# Substitutions in a nanobody directed at a LysR family regulator

The target is a LysR family transcriptional regulator from Burkholderiaceae.

Target sequence: MPPIDWSHLRYILAVARGGGYAGAGRRLNVDPTVVRRRIRAIESALCFKLFQRALDGRLHPTKACEEVISRAEIVEAQISCLSATVKGLDAQ

Starting nanobody, numbered sequentially along the chain: DVQLVESGGGLVQPGGSLRLSCAASESDFSSYSMAWYRQGPGEQRELVAVISSSGLADYADSVKGRFTISRDNAKNMVYLLMSNLRPEDTAVYYCNRGDYQPWGQGTQVTVSS

Predicted structure:
């Protein structure tokens, strides 16, 4: 499997924050069925589950996924900063 | 709508300390990383510190060992404890959610003799 990249992490974060594929789809402006396929592909490549359905019908991160989420959030902050830096370079 | 208010900046002597505060008004604060950024005169904005939703922290090399980021999810607060301040730490400091683009006014920190 190729290394996990930011596009994988974006989908993982969106599902965690949205509580499911529909919520993630709204956050990413992507159809929920695309979100589900992407998550299932990532889970298959990693050989472990990222999410599990709770009694309230929402998806919750597995224990393994919680560690992934923490690291992904740090990457996200760096990406946000880089975007602002690049815009400043164009303005020079 | 996310509103972020930075406070706690001021004028301090080299070697001094300050504690910056960031109050967030959003309902799902605990699901996101929070970060402190800074921008000095004529410089690009840089990431100073980030704290994950679970409390995992990371720092820019220039501040590692001197600054500490922390969060209080019950109060929707993020803090930056700055110790052993240097003149090069002079900047406007901004708090932001790690995935959010609109910036607040920031809080000015000036380190000068």
């Amino acid at each position: 499997m190729p290394p996990i990249d930011w596009s994988h992490l974006r989908y993982i974060l969106a599902v965690a924050r949205g509580g499911g594929y529909a919520g993630a789809g709204r956050r990413l402006n992507v159809d929920p069925t695309v979100v589900r396929r992407r998550i299932r592909a990532i889970e298959s490549a990693l050989c472990f589950k990222l999410f599990q359905r709770a009694l309230d019908g929402r998806l919750h991160p597995t224990k393994a996924c919680e560690e992934v989420i923490s690291r992904a959030e740090i990457v996200e902050a760096q990406i946000s900063c880089l975007s602002a830096t690049v815009k400043g370079l164009d303005a020079q | 709508d996310v509103q972020l208010v930075e406070s706690g900046g001021g004028l301090v002597q080299p070697g001094g300390s300050l504690r910056l505060s960031c109050a967030a008004s959003e309902s799902d604060f605990s699901s996101y990383s929070m970060a402190w950024y800074r921008q000095g005169p004529g410089e690009q904005r840089e990431l100073v510190a980030v704290i994950s939703s679970s409390g995992l922290a990371d720092y820019a090399d220039s501040v590692k060992g001197r600054f500490t980021i922390s969060r209080d999810n019950a109060k929707n607060m993020v803090y930056l404890l700055m110790s052993n301040l240097r003149p090069e730490d002079t900047a406007v400091y901004y708090c932001n959610r790690g995935d959010y683009q609109p910036w607040g006014q920031g809080t000015q920190v000036t380190v000068s003799s």

All structures and binding outcomes described here are computational predictions, and none has been measured.

## Gly98Tyr

Gly98Tyr, in CDR3, gives a poorer predicted binder than the starting design, which remains the incumbent. The glycine backbone hydrogen-bonds to target Ser80, whereas the tyrosine variant cannot be placed on the target with confidence. An aromatic ring may be too large here, but no reliable contacts are available to show this.

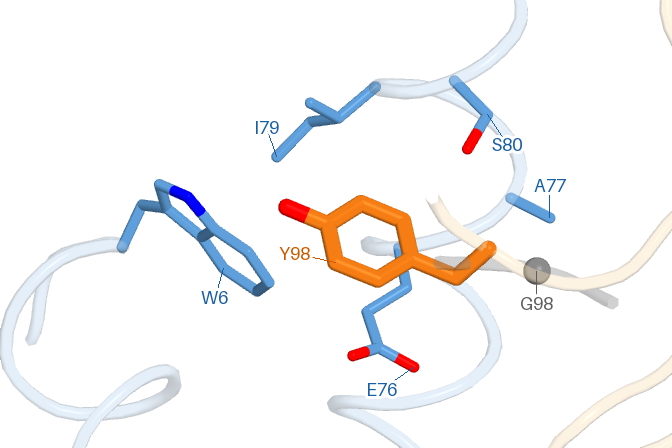
Gly98Tyr near target Trp6, Glu76, Ala77, Ile79 and Ser80, with the old side chain in gray, the new in orange and target residues in blue. These views use one predicted model apiece and draw its polar contacts as dashes; a bond that most other predictions lack is treated as absent in the text.

## Ser31Tyr

Ser31Tyr, in CDR1, is about as good a predicted binder as the incumbent and is not kept. The serine only grazes target Arg17 and Glu73. The tyrosine hydrogen-bonds to Arg17, but through its backbone, so the ring itself appears to add little.

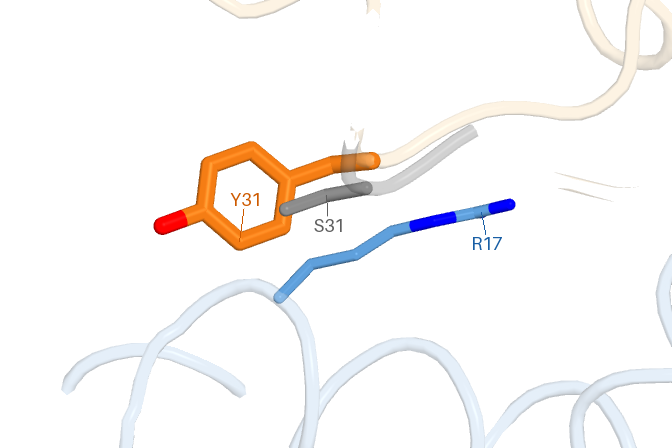
Ser31Tyr beside target Arg17.

## Ser54His

Ser54His, in CDR2, yields a better predicted binder and becomes the incumbent. The serine's hydrogen bond to target Ser70 gives way to histidine packing against target Glu66 and Ile69, while binder Ser52 picks up a bond to Ser70. The longer side chain probably helps by covering more of the helix. The gain comes despite lost framework contacts with target Thr85 and Cys81.

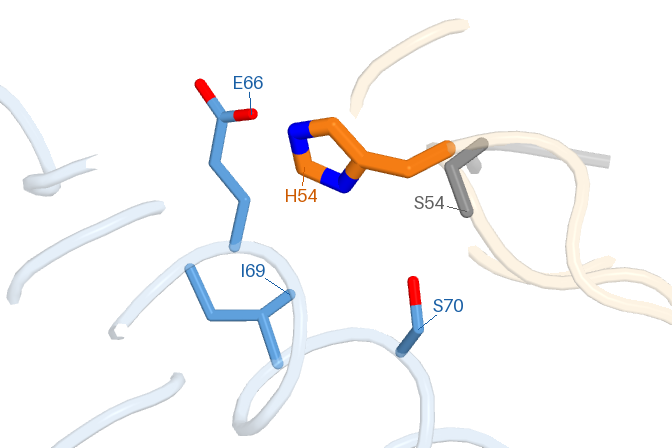
Ser54His with target Glu66, Ile69 and Ser70.

## Ser33Gly

Ser33Gly, in CDR1, also produces a better predicted binder and is carried forward alongside His54. The serine rests against target Glu73, whereas glycine only brushes Glu73 and Arg17, and CDR3 loses backbone hydrogen bonds to target Ala77 and Ser80. These contacts do not explain the improvement, although removing the side chain may relieve crowding.

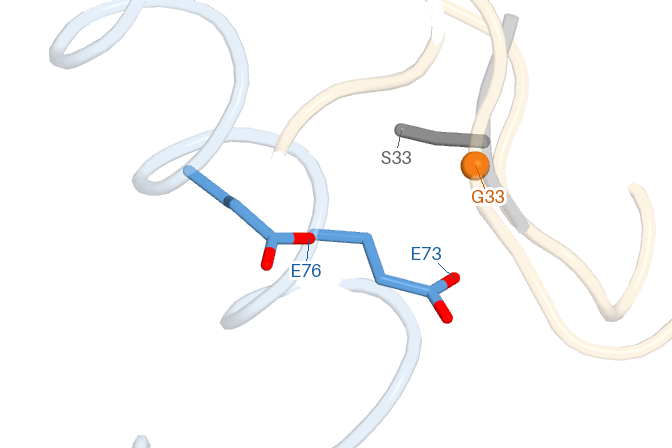
Ser33Gly with target Glu73 and Glu76.

## Asp58Val and Asp99Arg

Combining Asp58Val in CDR2 with Asp99Arg in CDR3 makes a poorer predicted binder, and neither is retained. Valine lies against target Ile74, as the aspartate does. At binder position 99, aspartate sits against the like-charged target Glu76. Arginine gains a backbone hydrogen bond to target Ser80 but approaches the positive target Arg10. One repulsion may simply replace another, though the valine could also be responsible.

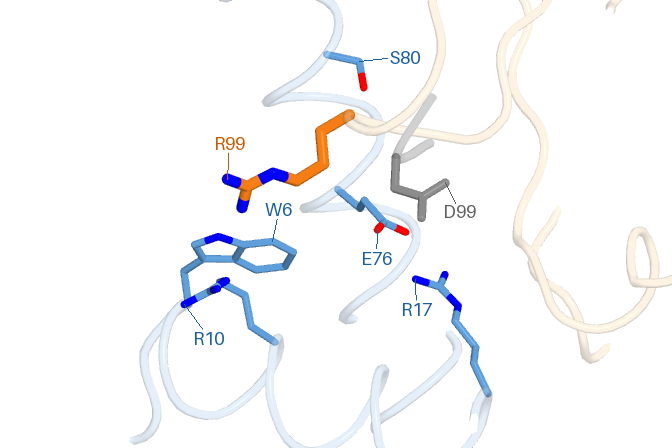
Asp99Arg among target Trp6, Arg10, Arg17, Glu76 and Ser80.

## Gly33Glu and Asp99Tyr

With Gly33Glu and Asp99Tyr, the design is a far poorer predicted binder, and the incumbent stands. Binder Gly33 lies close to target Glu73 and binder Asp99 contacts target Glu76, but the variant has no dependable docked structure. Adding bulk and negative charge beside Glu73 is a plausible cause, which cannot be separated from the effect of the tyrosine.

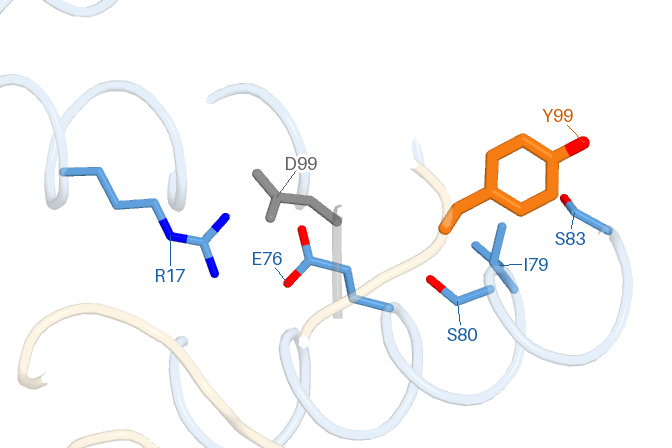
Asp99Tyr laid onto the earlier design's pose, with target Arg17, Glu76, Ile79, Ser80 and Ser83.

## Ser31Thr

Ser31Thr leaves predicted binding essentially unchanged and is set aside. In this incumbent the serine backbone already hydrogen-bonds to target Arg17. Threonine keeps that bond and adds packing on the arginine, while binder Asp28 forms a salt bridge with target Arg27. Extra contacts at this edge of the interface seem to count for little.

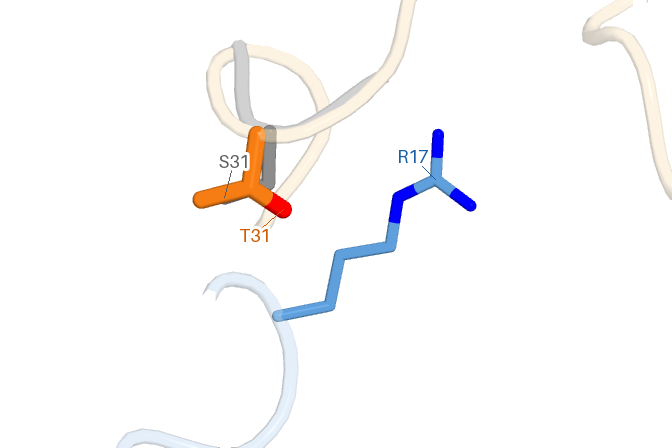
Ser31Thr against target Arg17.

## Gly98Thr and Tyr100Gly

The CDR3 pair Gly98Thr and Tyr100Gly gives a better predicted binder, and both join Gly33 and His54 in the new incumbent. Where glycine only skims the target, threonine hydrogen-bonds to Glu76, packs against Glu76 and Ala77, and bonds to Ser80 through its backbone. Binder Tyr100 has no persistent contact, but the backbone of Gly100 also reaches Ser80. Binder Gly33 gains a backbone bond to target Glu73.

Threonine offers a hydroxyl to the carboxylate and a methyl group for packing, while glycine may let the loop settle closer. This design alone cannot divide the credit between them.

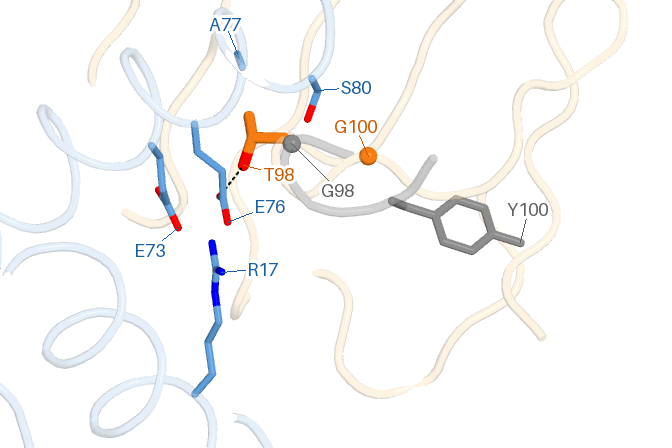
Gly98Thr and Tyr100Gly with target Arg17, Glu73, Glu76, Ala77 and Ser80.

## His54Tyr

His54Tyr is neither a better nor a poorer predicted binder, so histidine stays. Both rings lie against target Glu66 and Ile69, which suggests that this patch does not require the particular chemistry of an imidazole.

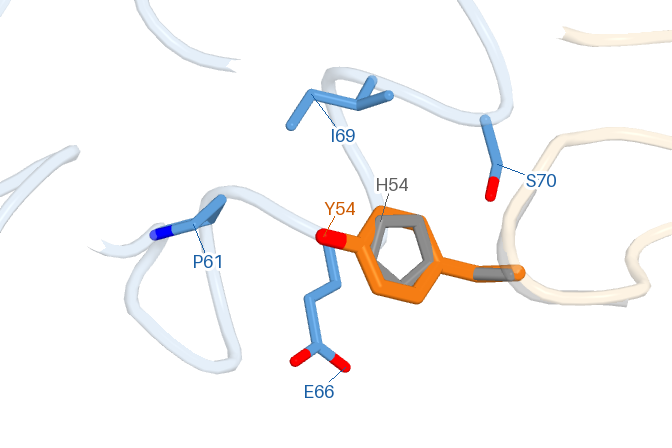
His54Tyr with target Pro61, Glu66, Ile69 and Ser70.

## Gly33Lys and Ala35Met

Together, Gly33Lys and Ala35Met in CDR1 make a far poorer predicted binder and are discarded. Lysine keeps the backbone bond to target Glu73, packs along Glu73, Glu76 and Ala77, and forms a salt bridge with Glu76, but it also nears the positive target Arg17. Methionine presses on Ala77, which the alanine hardly reaches.

Meanwhile, binder Tyr37 loses its hydrogen bond to the Ala77 backbone, and binder Leu47 shifts from target Ala77 and Gln78 to Cys81. The added bulk, from either residue or both, probably displaces the framework at a cost the salt bridge cannot repay.

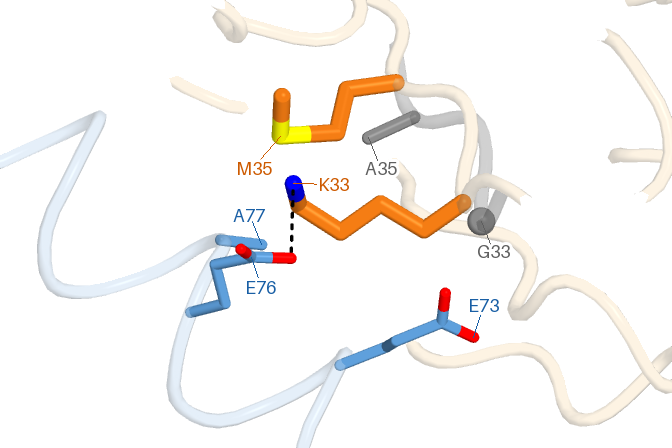
Gly33Lys and Ala35Met facing target Glu73, Glu76 and Ala77.

## Thr98Trp

Thr98Trp results in a far poorer predicted binder, and threonine is retained. Tryptophan still touches target Glu76 but gives up the hydrogen bond to it, the packing on Ala77 and the backbone bond to Ser80. Binder Gly100 also loses its bond to Ser80. In keeping with the earlier tyrosine, a large ring seems to stop the loop from lying close to the helix.

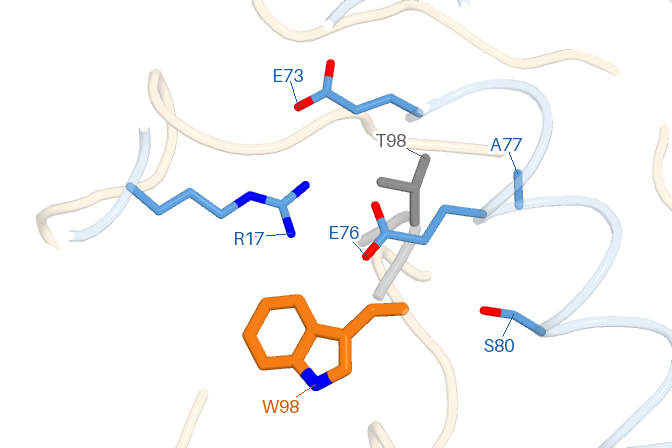
Thr98Trp with target Arg17, Glu73, Glu76, Ala77 and Ser80.

## Leu56Tyr

Leu56Tyr, in CDR2, is a comparable predicted binder and does not displace the incumbent. Leucine covers target Ser70 and Arg71, whereas tyrosine covers Ser70 and Ile74. The exchange of one packing partner for another appears to be an even one.

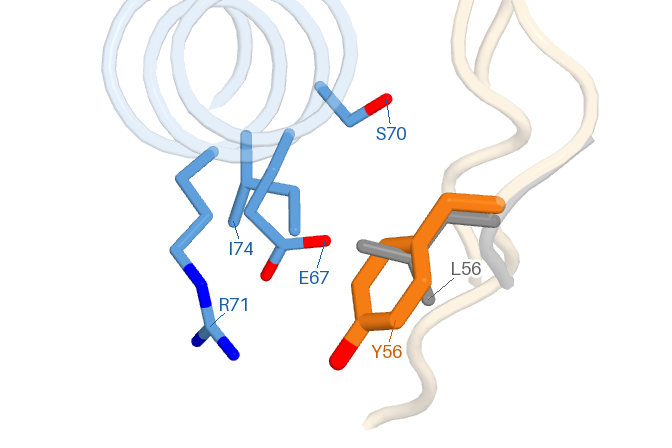
Leu56Tyr with target Glu67, Ser70, Arg71 and Ile74.

## Thr98Met

A poorer predicted binder follows from Thr98Met, which is not kept. Methionine preserves the packing on target Glu76 and Ala77 and the backbone bond to Ser80, and it extends to Glu73. It cannot replace the hydroxyl's bond to Glu76, however, and binder Gly100 again loses Ser80. Broader packing apparently does not make up for these polar contacts.

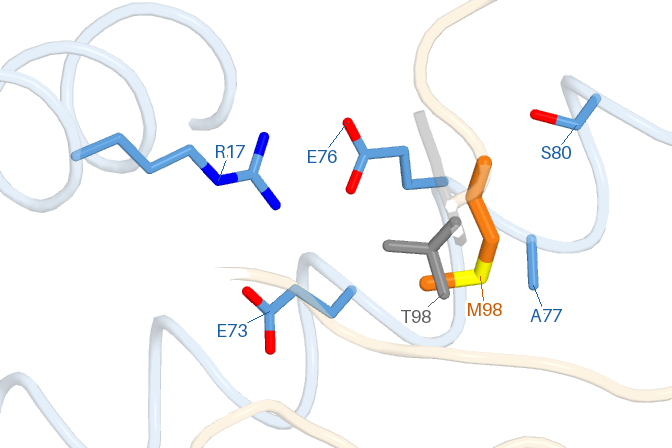
Thr98Met with target Arg17, Glu73, Glu76, Ala77 and Ser80.

## His54Ser and Leu56Ile

His54Ser with Leu56Ile gives a poorer predicted binder, leaving the incumbent in place. Serine loses the histidine's packing on target Glu66 and Ile69, only grazing the former. Isoleucine keeps target Ser70 but not Arg71, and binder Ser52 loses its hydrogen bond to Ser70. The result agrees with the earlier benefit of histidine over serine, although isoleucine may contribute.

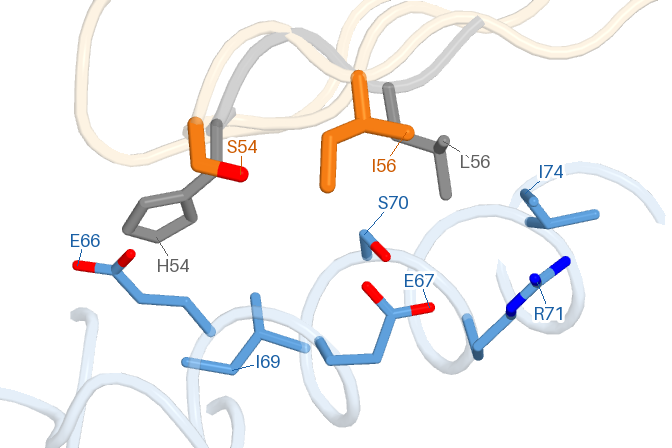
His54Ser and Leu56Ile along target Glu66, Glu67, Ile69, Ser70, Arg71 and Ile74.

## Ser31Asp and Thr98Gly

The design carrying Ser31Asp and Thr98Gly is a poorer predicted binder and is dropped. Aspartate keeps the backbone bond to target Arg17 without forming a salt bridge. Glycine makes only glancing contact with target Glu76, Ala77 and Ser80, and binder Gly100 no longer bonds to Ser80. Since binder position 31 tolerates the other substitutions tried, removing the threonine is the likelier cause, and Gly100 seems insufficient without it.

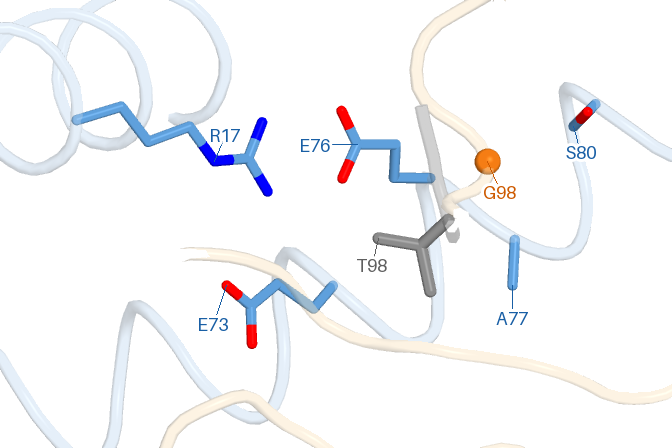
Thr98Gly with target Arg17, Glu73, Glu76, Ala77 and Ser80.

## Val50Phe and Ser52Asn

Val50Phe and Ser52Asn, both in CDR2, produce a far poorer predicted binder, and neither is adopted. Phenylalanine extends the valine's contact with target Ile74 to Glu73. Asparagine keeps the hydrogen bond to target Ser70 but not the packing. Binder Ser53 loses its backbone and side-chain bonds to Glu73, and binder His54 leaves target Glu66. The larger residues may push the loop out of position, outweighing new framework contacts with target Ala77, Cys81 and Ala84.

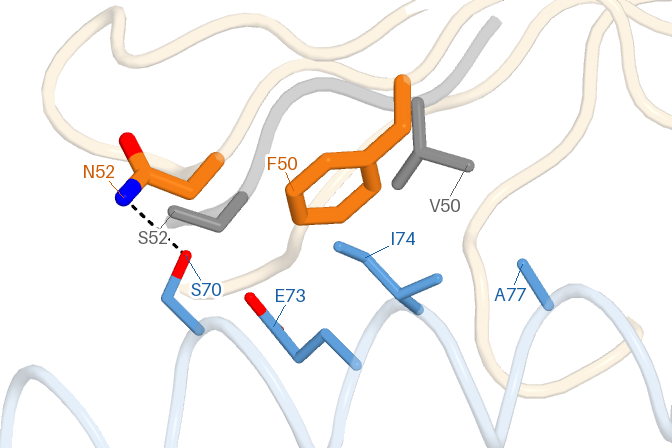
Val50Phe and Ser52Asn with target Ser70, Glu73, Ile74 and Ala77.

## His54Lys

His54Lys matches the incumbent as a predicted binder and is not taken up. Lysine packs on target Glu66 and Ile69 as histidine does, with no salt bridge to the glutamate. Because histidine, tyrosine and lysine perform alike, reach probably matters more here than charge or aromaticity.

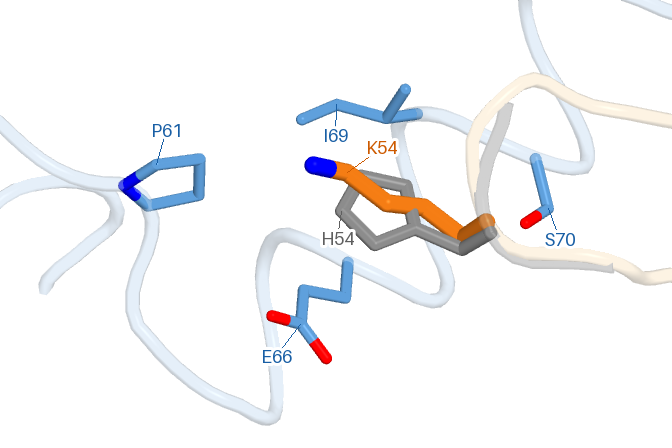
His54Lys with target Pro61, Glu66, Ile69 and Ser70.

## Gln101Arg

Gln101Arg, in CDR3, makes no appreciable difference to predicted binding, and the incumbent is unchanged. Neither side chain holds a lasting contact with the target, which may be why the added charge has so little effect.

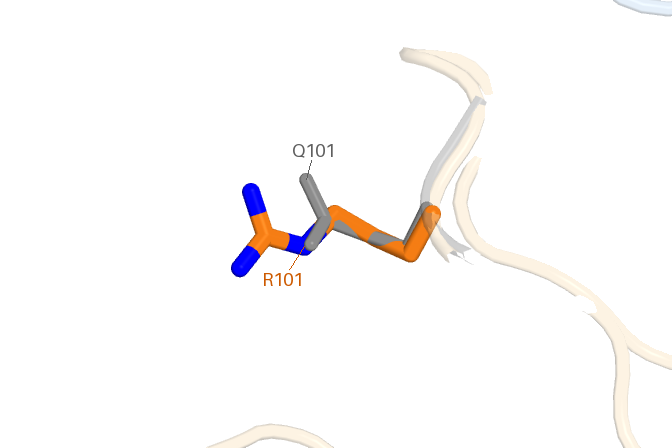
Gln101Arg, with no target residue close enough to be drawn.

## The resulting design

The best design overall carries Ser33Gly, Ser54His, Gly98Thr and Tyr100Gly. It is a far better predicted binder than the starting nanobody, and its interface is modelled with confidence.

Final sequence: DVQLVESGGGLVQPGGSLRLSCAASESDFSSYGMAWYRQGPGEQRELVAVISSHGLADYADSVKGRFTISRDNAKNMVYLLMSNLRPEDTAVYYCNRTDGQPWGQGTQVTVSS

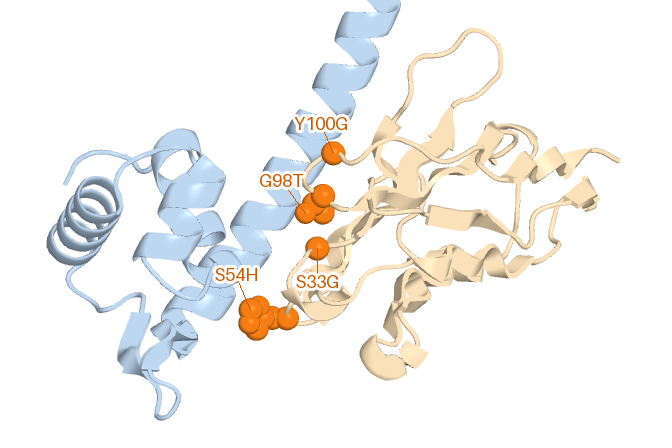
The whole final complex, with the target in pale blue, the binder in pale orange and side chains that differ from the start as orange spheres.

## What the predictions favor

The interface follows the target helix from Glu66 to Thr85, with CDR1 also reaching target Arg17 and Arg27. In CDR3, the predictions favor a small hydrogen-bonding side chain at binder position 98. Threonine there engages target Glu76 and Ala77 and, together with the backbone of binder Gly100, holds target Ser80. Glycine is favored at binder position 33, opposite target Glu73.

In CDR2, position 54 needs enough length to cover target Glu66 and Ile69, and histidine, tyrosine or lysine serves. Binder Ser52 and Ser53 supply hydrogen bonds to target Ser70 and Glu73, Val50 and Asp58 rest on target Ile74, and position 56 accepts leucine or tyrosine. The framework residues Tyr37, Gln44, Leu47 and Trp103 cover the target from Ala77 to Thr85, though their own substitution is untested. Binder positions 31 and 101 offer no gain from the single changes tried.

The predictions chiefly argue against bulk facing target Glu73 to Ser80. Large residues at binder position 98 fare poorly, as do paired enlargements at 33 and 35 or at 50 and 52. Charges aimed at target Glu76 also call for caution, since target Arg10 and Arg17 lie nearby. This surface appears to favor compact side chains that let the binder's backbone approach and keep its hydrogen bonds.